# Designing an antibody Fv against a HypC-family chaperone

The target is a HypC/HybG/HupF family hydrogenase formation chaperone from Chloroflexota.

Target sequence: MCQAIPRKVLQVADERVEVLYDDQPTWVAVHGIPDLKVGEYVVVYAGQALERLPTDEAEEMLRFYDELERMVQEAAVGD

Starting Fv, with VH and VL each numbered sequentially: VH: EVQLLESGGDLIQPGGSLRLSCAASGVTSRPSISSWVRQAPGKGLEWVSIIIGNIITDYADSVKGRFTISRDNSKNTLYLQMHSLRAEDTAVYYCARSTYVFPLEVWGKGTTVTVSS VL: DIVMTQSPSFLSASVGDRVTITCRASQGVSLFVAWYQQKPGKAPKLLIQAAVFLQSGVPSRFSGSGSGTEFTLTISSLQPEDFATYYCQQYNDLPFTFGQGTKVEIK

Backbone model:
């Protein structure tokens, strides 16, 4: 929740979308993203889907955050 | 390459109002995160306000209730509406943007606000 | 609010020296610290994000380290163009906050 992270869209309904959030399906609010489809990515922050993001950019950002998570884990263990 | 240009800085009396604008040109990125950062003469950087995806806004305690951040995506323009200005609001005001990381990647040149009797 | 405290506030060094600036957070911020350089009369420039990742175009003599509450910016061999003020910033929790700055002068 500290960072704005792309999440994959699992379902689209009314004014909400279900995204894969930390491996858990989670519904978040959506406002102003037309024609959003299953399998696309949205940037999520504070329970809000903010903007559609192209798949290649979203996957690049996810790889970056995965690397950061590994570095935090390694620092906690390898001291 | 994105370039940012602030405008609207002026000399104004305490209690006055100003609206700062930040125009973006050369837009090749989606600016979902925009901020105002100020720097008083001879002092350090102070984060003032942030807008995330036109939905989430936040402010430094020193300006809450007096300043409002907004963005018009159709014009690629960020705004800071300032009310009830005080001498301590005197600063160079920078607008800055990032894509979807919070560190500020692109900065404008700044616009100067002077609040003086 | 998370307070970022830089040390030193002022530093004088010779060309070629190794310079280290520290930044301490009042509570844990994971890796979410950025470093900026600001030259007189200019806007700040982002050098490092996520404590350790150098931005494109930044010389390799700049490096960052740290996690949690203690962070460092190192300039391995100071150059005349590195005369500037350096700021850390945490971006783990709103409101984001800057350190007070470290002014680096060349002897």
């Amino acid at each position: 929740m500290c960072q704005a992270i792309p999440r994959k869209v699992l379902q689209v309904a009314d004014e909400r979308v279900e995204v894969l959030y930390d491996d858990q399906p989670t519904w978040v609010a959506v406002h102003g993203i037309p024609d959003l489809k299953v399998g696309e990515y949205v940037v999520v922050y504070a329970g809000q889907a903010l903007e559609r993001l192209p798949t290649d950019e979203a996957e690049e950002m996810l790889r970056f955050y995965d690397e950061l998570e590994r570095m935090v884990q390694e620092a906690a263990v390898g001291d | 390459e994105v370039q940012l240009l602030e405008s609207g800085g002026d000399l104004i009396q305490p209690g006055g109002s100003l609206r700062l604008s930040c125009a973006a040109s050369g837009v090749t990125s989606r600016p979902s995160i925009s901020s105002w950062v100020r720097q008083a003469p001879g002092k350090g950087l102070e984060w003032v306000s942030i807008i995330i995806g036109n939905i989430i806004t936040d402010y430094a305690d020193s300006v809450k209730g007096r300043f409002t951040i907004s963005r018009d995506n159709s014009k690629n323009t960020l705004y800071l509406q300032m009310h009830s200005l005080r001498a301590e609001d005197t600063a160079v005001y920078y607008c800055a943007r990032s894509t979807y990381v919070f560190p500020l990647e692109v900065w404008g040149k700044g616009t100067t606000v002077t609040v003086s009797s | 609010d998370i307070v970022m405290t830089q040390s030193p506030s002022f530093l004088s060094a010779s060309v070629g020296d190794r310079v280290t600036i520290t930044c301490r957070a009042s509570q844990g911020v994971s890796l979410f610290v950025a470093w900026y350089q600001q030259k007189p009369g200019k806007a700040p420039k982002l050098l490092i994000q996520a404590a350790v990742f150098l931005q494109s175009g930044v010389p390799s003599r700049f490096s960052g380290s740290g996690s949690g509450t203690e962070f460092t910016l190192t300039i391995s061999s100071l150059q005349p163009e590195d005369f500037a003020t350096y700021y850390c910033q945490q971006y783990n929790d709103l409101p984001f906050t800057f350190g007070q700055g470290t002014k680096v002068e060349i002897k």

Every structure and binding outcome here comes from computation, not measurement.

1. Is the combination of VH S32K, I56K and Y100D with VL F32L predicted to enhance affinity, reduce it or leave it unchanged? To reduce it greatly. The variant has no reliable placement on the target. Removing VH Tyr100, which lies against target Val43 and Met61 and hydrogen-bonds to target Glu51, is a plausible cause, but the four effects cannot be separated.

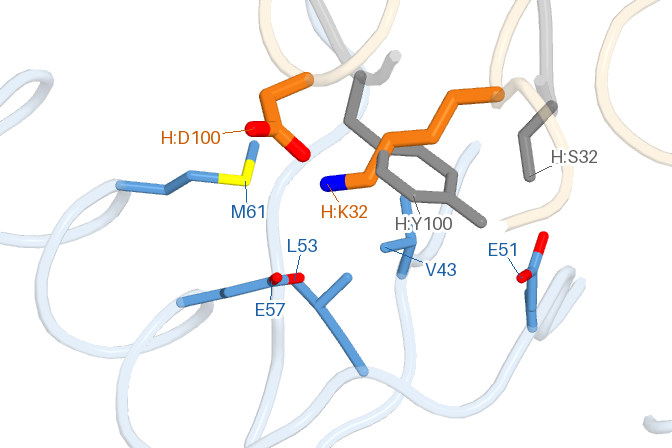
VH Y100D and S32K overlaid on the earlier pose, with old side chains gray, new ones orange, and target Val43, Glu51, Leu53, Glu57 and Met61 blue. Only one of the repeated predictions is pictured each time, with dashes for its possible hydrogen bonds; the text goes by what most predictions agree on, which may be fewer bonds.

2. Will the target be bound less tightly after VH S32G? No, more tightly, by prediction, and this variant becomes the current lead. Serine and glycine both only graze target Glu51, so the contacts don't explain the gain. Glycine may let CDR-H1 adopt a more favorable shape.

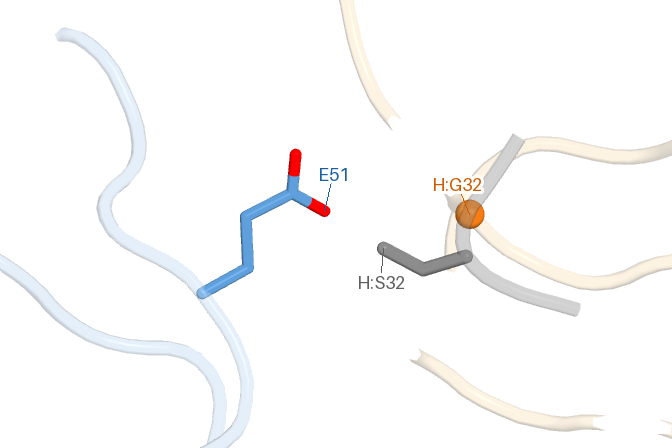
VH S32G beside target Glu51.

3. Are VH Y100R and F102M with VL L31Y and L94E beneficial, detrimental or neutral? Strongly detrimental to predicted binding. VH Arg100 trades tyrosine's contacts with target Ala4, Val43 and Glu51 for a salt bridge to target Glu60, while VH Met102 keeps target Tyr45 but loses Gln3. New hydrogen bonds, from VL Tyr31 to target Glu69 and VL Glu94 to target Tyr45, apparently cannot compensate.

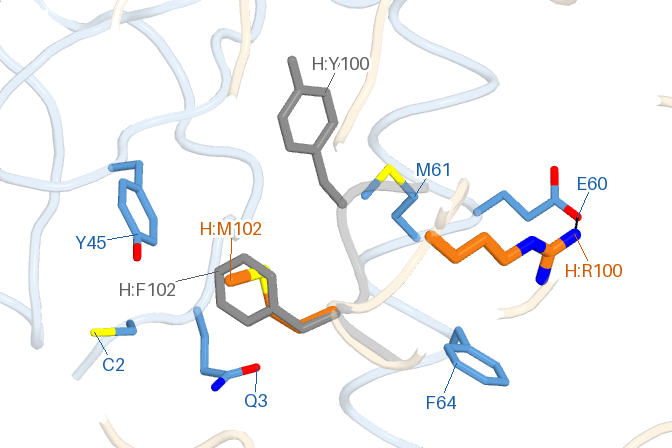
VH Y100R and F102M near target Gln3, Tyr45 and Glu60, with the old binder overlaid on the new pose.

4. Does VL Q49R make a better or a worse binder? A worse one, in the model. Either side chain at this framework position just brushes target Phe64. Elsewhere, VH Val101 gains contact with that ring, but VH Phe102 loses target Gln3 and Tyr45, suggesting an unfavorable shift across the interface.

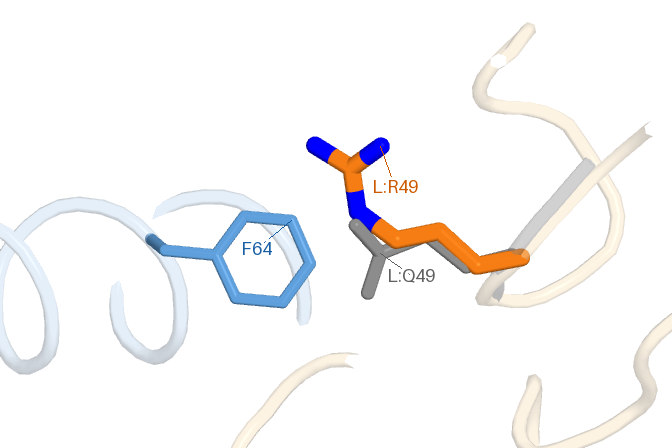
VL Q49R beside target Phe64.

5. Does VL A50I raise, lower or preserve predicted affinity? It lowers it sharply. In CDR-L2, Ala50 rests against the target's helical Leu68, and with isoleucine no dependable complex emerges. The larger, branched side chain probably lacks room.

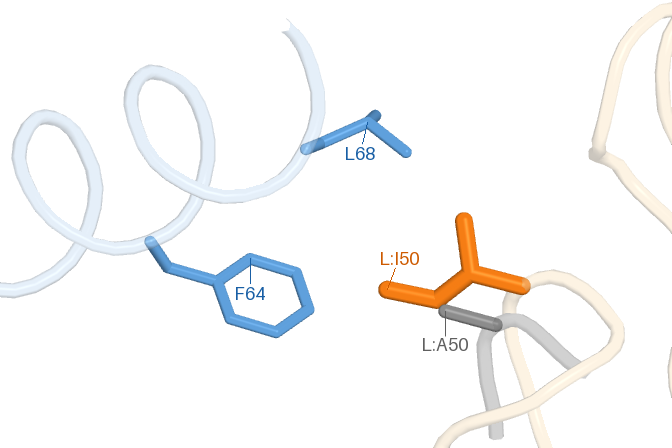
VL A50I with target Phe64 and Leu68.

6. Is binding expected to weaken after VH Y100E? Yes, greatly, and the binding geometry becomes uncertain. Glutamate removes the CDR-H3 ring that contacts target Ala4 and Val43. It would also bring a negative charge near target Glu51, possibly replacing a hydrogen bond with repulsion.

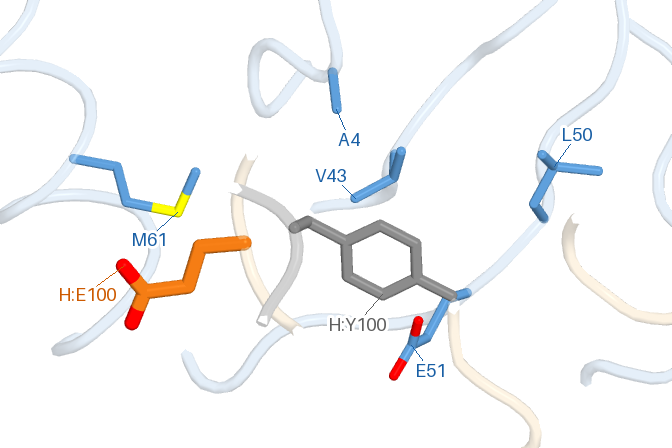
VH Y100E with target Ala4, Val43 and Glu51.

7. Is VL L31Y helpful, harmful or neutral? Harmful to modelled binding. Leucine in this CDR-L1 position touches target Met71 and Val72, whereas tyrosine keeps only Val72. A compact aliphatic side chain may fit this helical surface better.

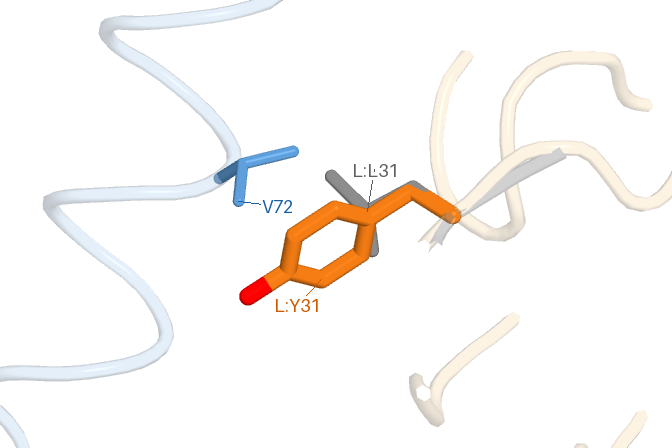
VL L31Y near target Val72, with the old binder overlaid on the new pose.

8. Do VH I56L and VL V52I, Y91E and D93P yield a better or a worse binder? A far worse one is predicted, with no settled placement. In the current lead, VH Ile56 meets target Tyr45 and Leu50, VL Val52 meets target Met71, and VL Tyr91 holds target Gln3. Losing that tyrosine or constraining CDR-L3 with proline could matter, though neither is tested alone.

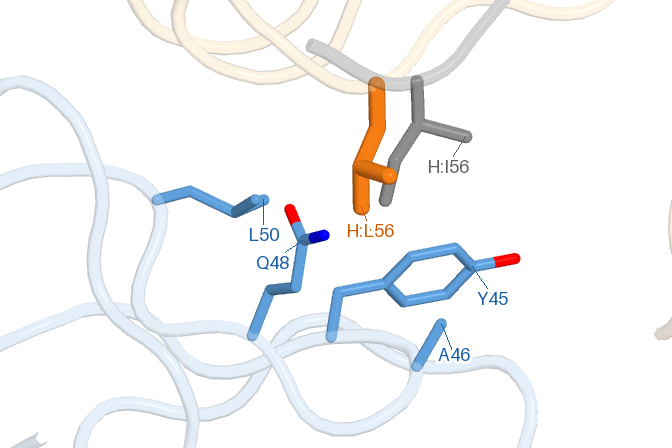
VH I56L with target Tyr45, Ala46, Gln48 and Leu50.

9. Is VL F53S affinity-enhancing, affinity-reducing or neutral? Strongly affinity-reducing, by prediction. In CDR-L2, Phe53 spreads across the target's helical Phe64, Glu67, Leu68 and Met71. Serine scarcely reaches target Phe64, and VH Phe102 also loses target Tyr45. This mostly hydrophobic patch seems to need a broad, nonpolar partner.

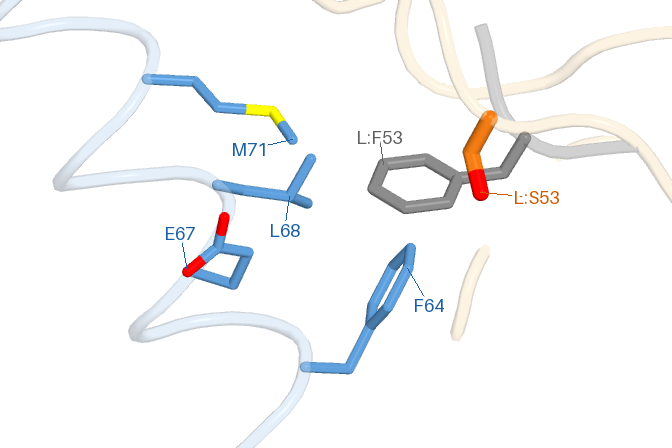
VL F53S with target Phe64, Glu67, Leu68 and Met71.

10. Will the target be held less tightly after VH R30K, I55W and F102N plus VL F53R? Yes, much less tightly in the prediction, which finds no convincing complex. Polar groups replace the packing rings of VH Phe102 and VL Phe53, a likely cost. The other substitutions may disturb VH Arg30's salt bridge to target Glu57 and VH Ile55's fit against target His31 and Leu50.

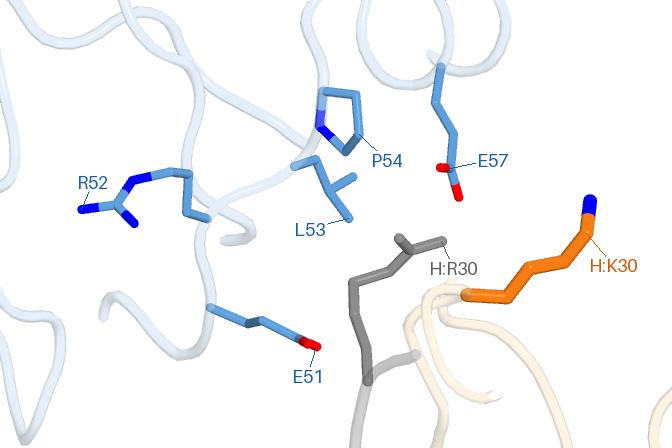
VH R30K overlaid on the earlier pose, near target Glu51 and Glu57.

11. Which describes VL L94Y: beneficial, detrimental or neutral? Detrimental to computed binding. In CDR-L3, Leu94 sits against target Tyr45, and the new tyrosine hydrogen-bonds to that residue instead. Nonpolar packing appears to be worth more here, perhaps because a new hydrogen bond must compete with water.

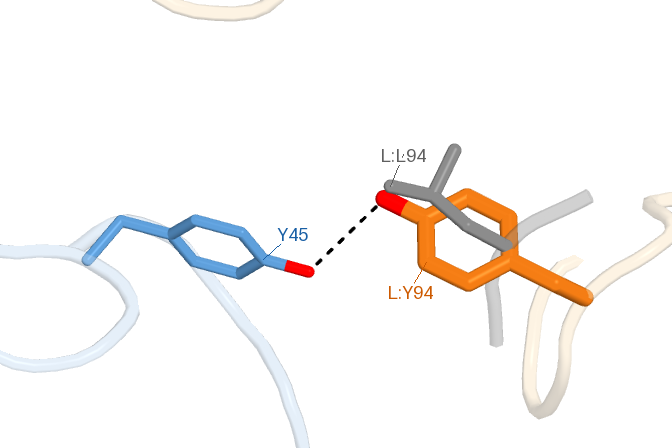
VL L94Y beside target Tyr45.

12. Is the binder better or worse with VH Y100Q? Far worse, by prediction, with no trustworthy binding geometry. Glutamine is uncharged and could in principle hydrogen-bond to target Glu51. Repulsion alone is therefore unlikely to explain the earlier glutamate result, and the tyrosine ring's reach and packing probably matter.

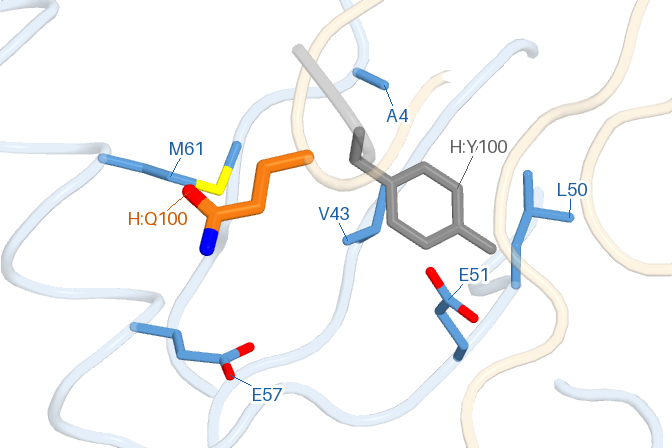
VH Y100Q with target Ala4, Val43 and Glu51.

13. Do VH I52G and F102A with VL L31F and D93N raise, lower or preserve affinity? They lower predicted affinity steeply, leaving the complex poorly defined. VH Ile52 and Phe102 both lean on target Tyr45, so shrinking them plausibly strips away its support. The VL substitutions may contribute too.

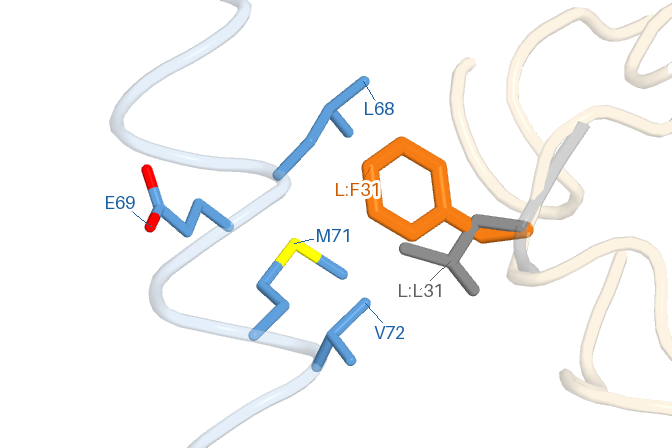
VL L31F overlaid on the earlier pose, near target Leu68, Met71 and Val72.

14. Does VL L31F alone loosen binding? Yes, predicted binding weakens. Phenylalanine retains leucine's contacts with target Met71 and Val72, so these offer no explanation. Together with the tyrosine variant, it suggests that an aromatic ring suits this site less well than leucine.

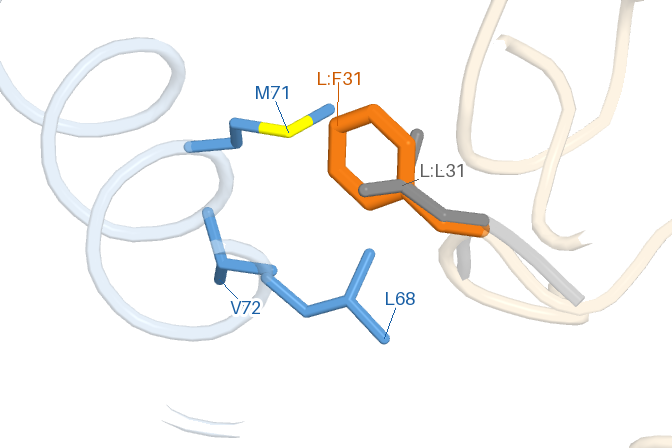
VL L31F with target Leu68, Met71 and Val72.

15. Are VH P31S and V101R with VL F32W and V52L favorable, unfavorable or neutral? About neutral for predicted binding, so they are not carried forward. VL Trp32 keeps target Gln3 and adds Tyr65 and Leu68, while VH Arg101 settles against target Phe64. Losses may offset this: VL Leu31 leaves target Met71, VL Phe53 leaves target Leu68, and VL Tyr91 loses its backbone hydrogen bond with target Gln3.

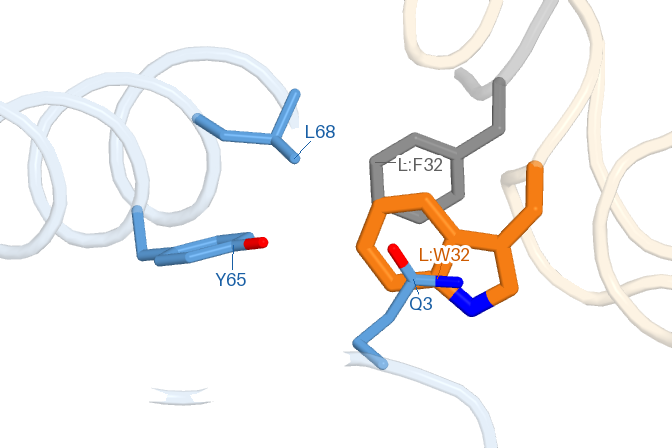
VL F32W with target Gln3, Tyr65 and Leu68.

16. Does VL F32I produce a better or a worse binder? A much worse one, as modelled. In CDR-L1, Phe32 presses against target Gln3, which isoleucine only skims. VL Tyr91 also loses its packing there, although VL Phe96 picks up target Cys2. A flat ring may help seat the target's N-terminal loop.

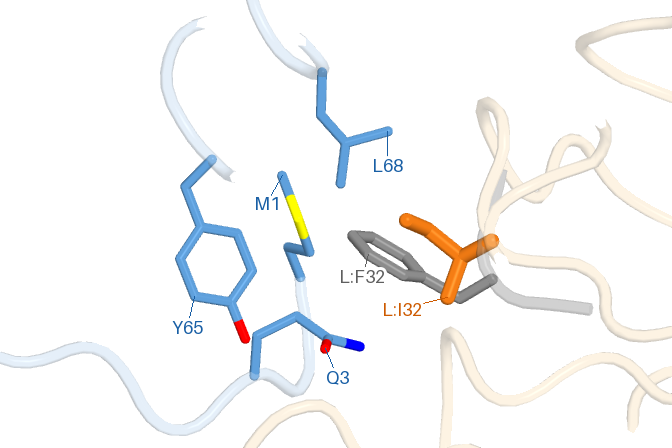
VL F32I with target Met1, Gln3, Tyr65 and Leu68.

17. Do VH G32Q, S98G and V101L with VL Q49R enhance, reduce or preserve affinity? They enhance predicted affinity, and the variant becomes the current lead. VH Leu101 nestles against target Phe64 and Tyr65, which valine hardly reaches. VH Gln32 hydrogen-bonds to target Glu57 as VH Arg30 loses its salt bridge there. VH Gly98 makes no lasting contact, and VL Arg49, unfavorable alone, still only brushes target Phe64. The new packing and hydrogen bond are plausible contributors, but no single substitution can take the credit.

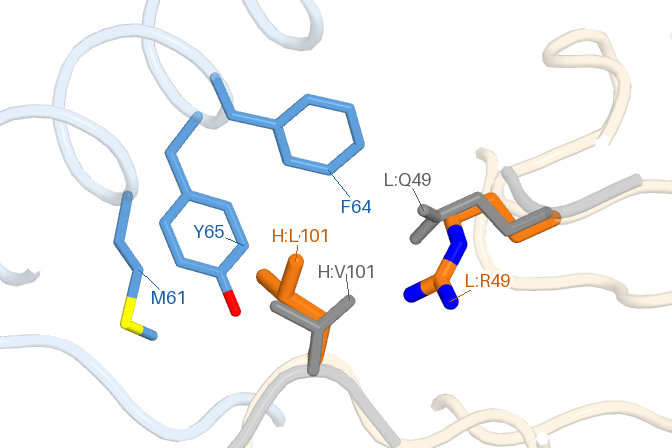
VH V101L and VL Q49R with target Met61, Phe64 and Tyr65.

This last variant is the best overall, differing from the start by VH S32Q, S98G and V101L and VL Q49R. It is predicted to bind far better than the starting Fv, with moderate confidence in the modelled interface.

Final sequence: VH: EVQLLESGGDLIQPGGSLRLSCAASGVTSRPQISSWVRQAPGKGLEWVSIIIGNIITDYADSVKGRFTISRDNSKNTLYLQMHSLRAEDTAVYYCARGTYLFPLEVWGKGTTVTVSS VL: DIVMTQSPSFLSASVGDRVTITCRASQGVSLFVAWYQQKPGKAPKLLIRAAVFLQSGVPSRFSGSGSGTEFTLTISSLQPEDFATYYCQQYNDLPFTFGQGTKVEIK

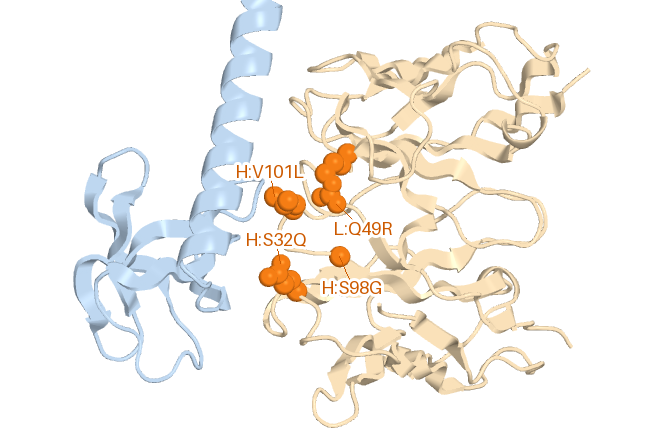
The final complex, with the target pale blue, the binder pale orange and side chains that differ from the start as orange spheres.

The predictions favor a largely hydrophobic interface built around aromatic side chains. Single substitutions argue most clearly for tyrosine at VH 100, against target Ala4, Val43 and Glu51; phenylalanine at VL 53, across target Phe64, Leu68 and Met71; and a ring at VL 32, beside target Gln3. VH Phe102 and VL Tyr91 also engage that glutamine, though they are only ever changed alongside other residues.

Around these rings, the predictions favor aliphatic side chains sized to their sites: alanine at VL 50, leucine at VL 31 near target Val72, and leucine at VL 94, which joins VH Ile52 and Ile56 around target Tyr45. VH Leu101 and Gln32 are supported as part of a combination. The changes to avoid are polar replacements for the key rings, extra bulk at VL 50, and aromatics at VL 31 or tyrosine at VL 94. On this target, a new hydrogen bond is not expected to make up reliably for lost packing.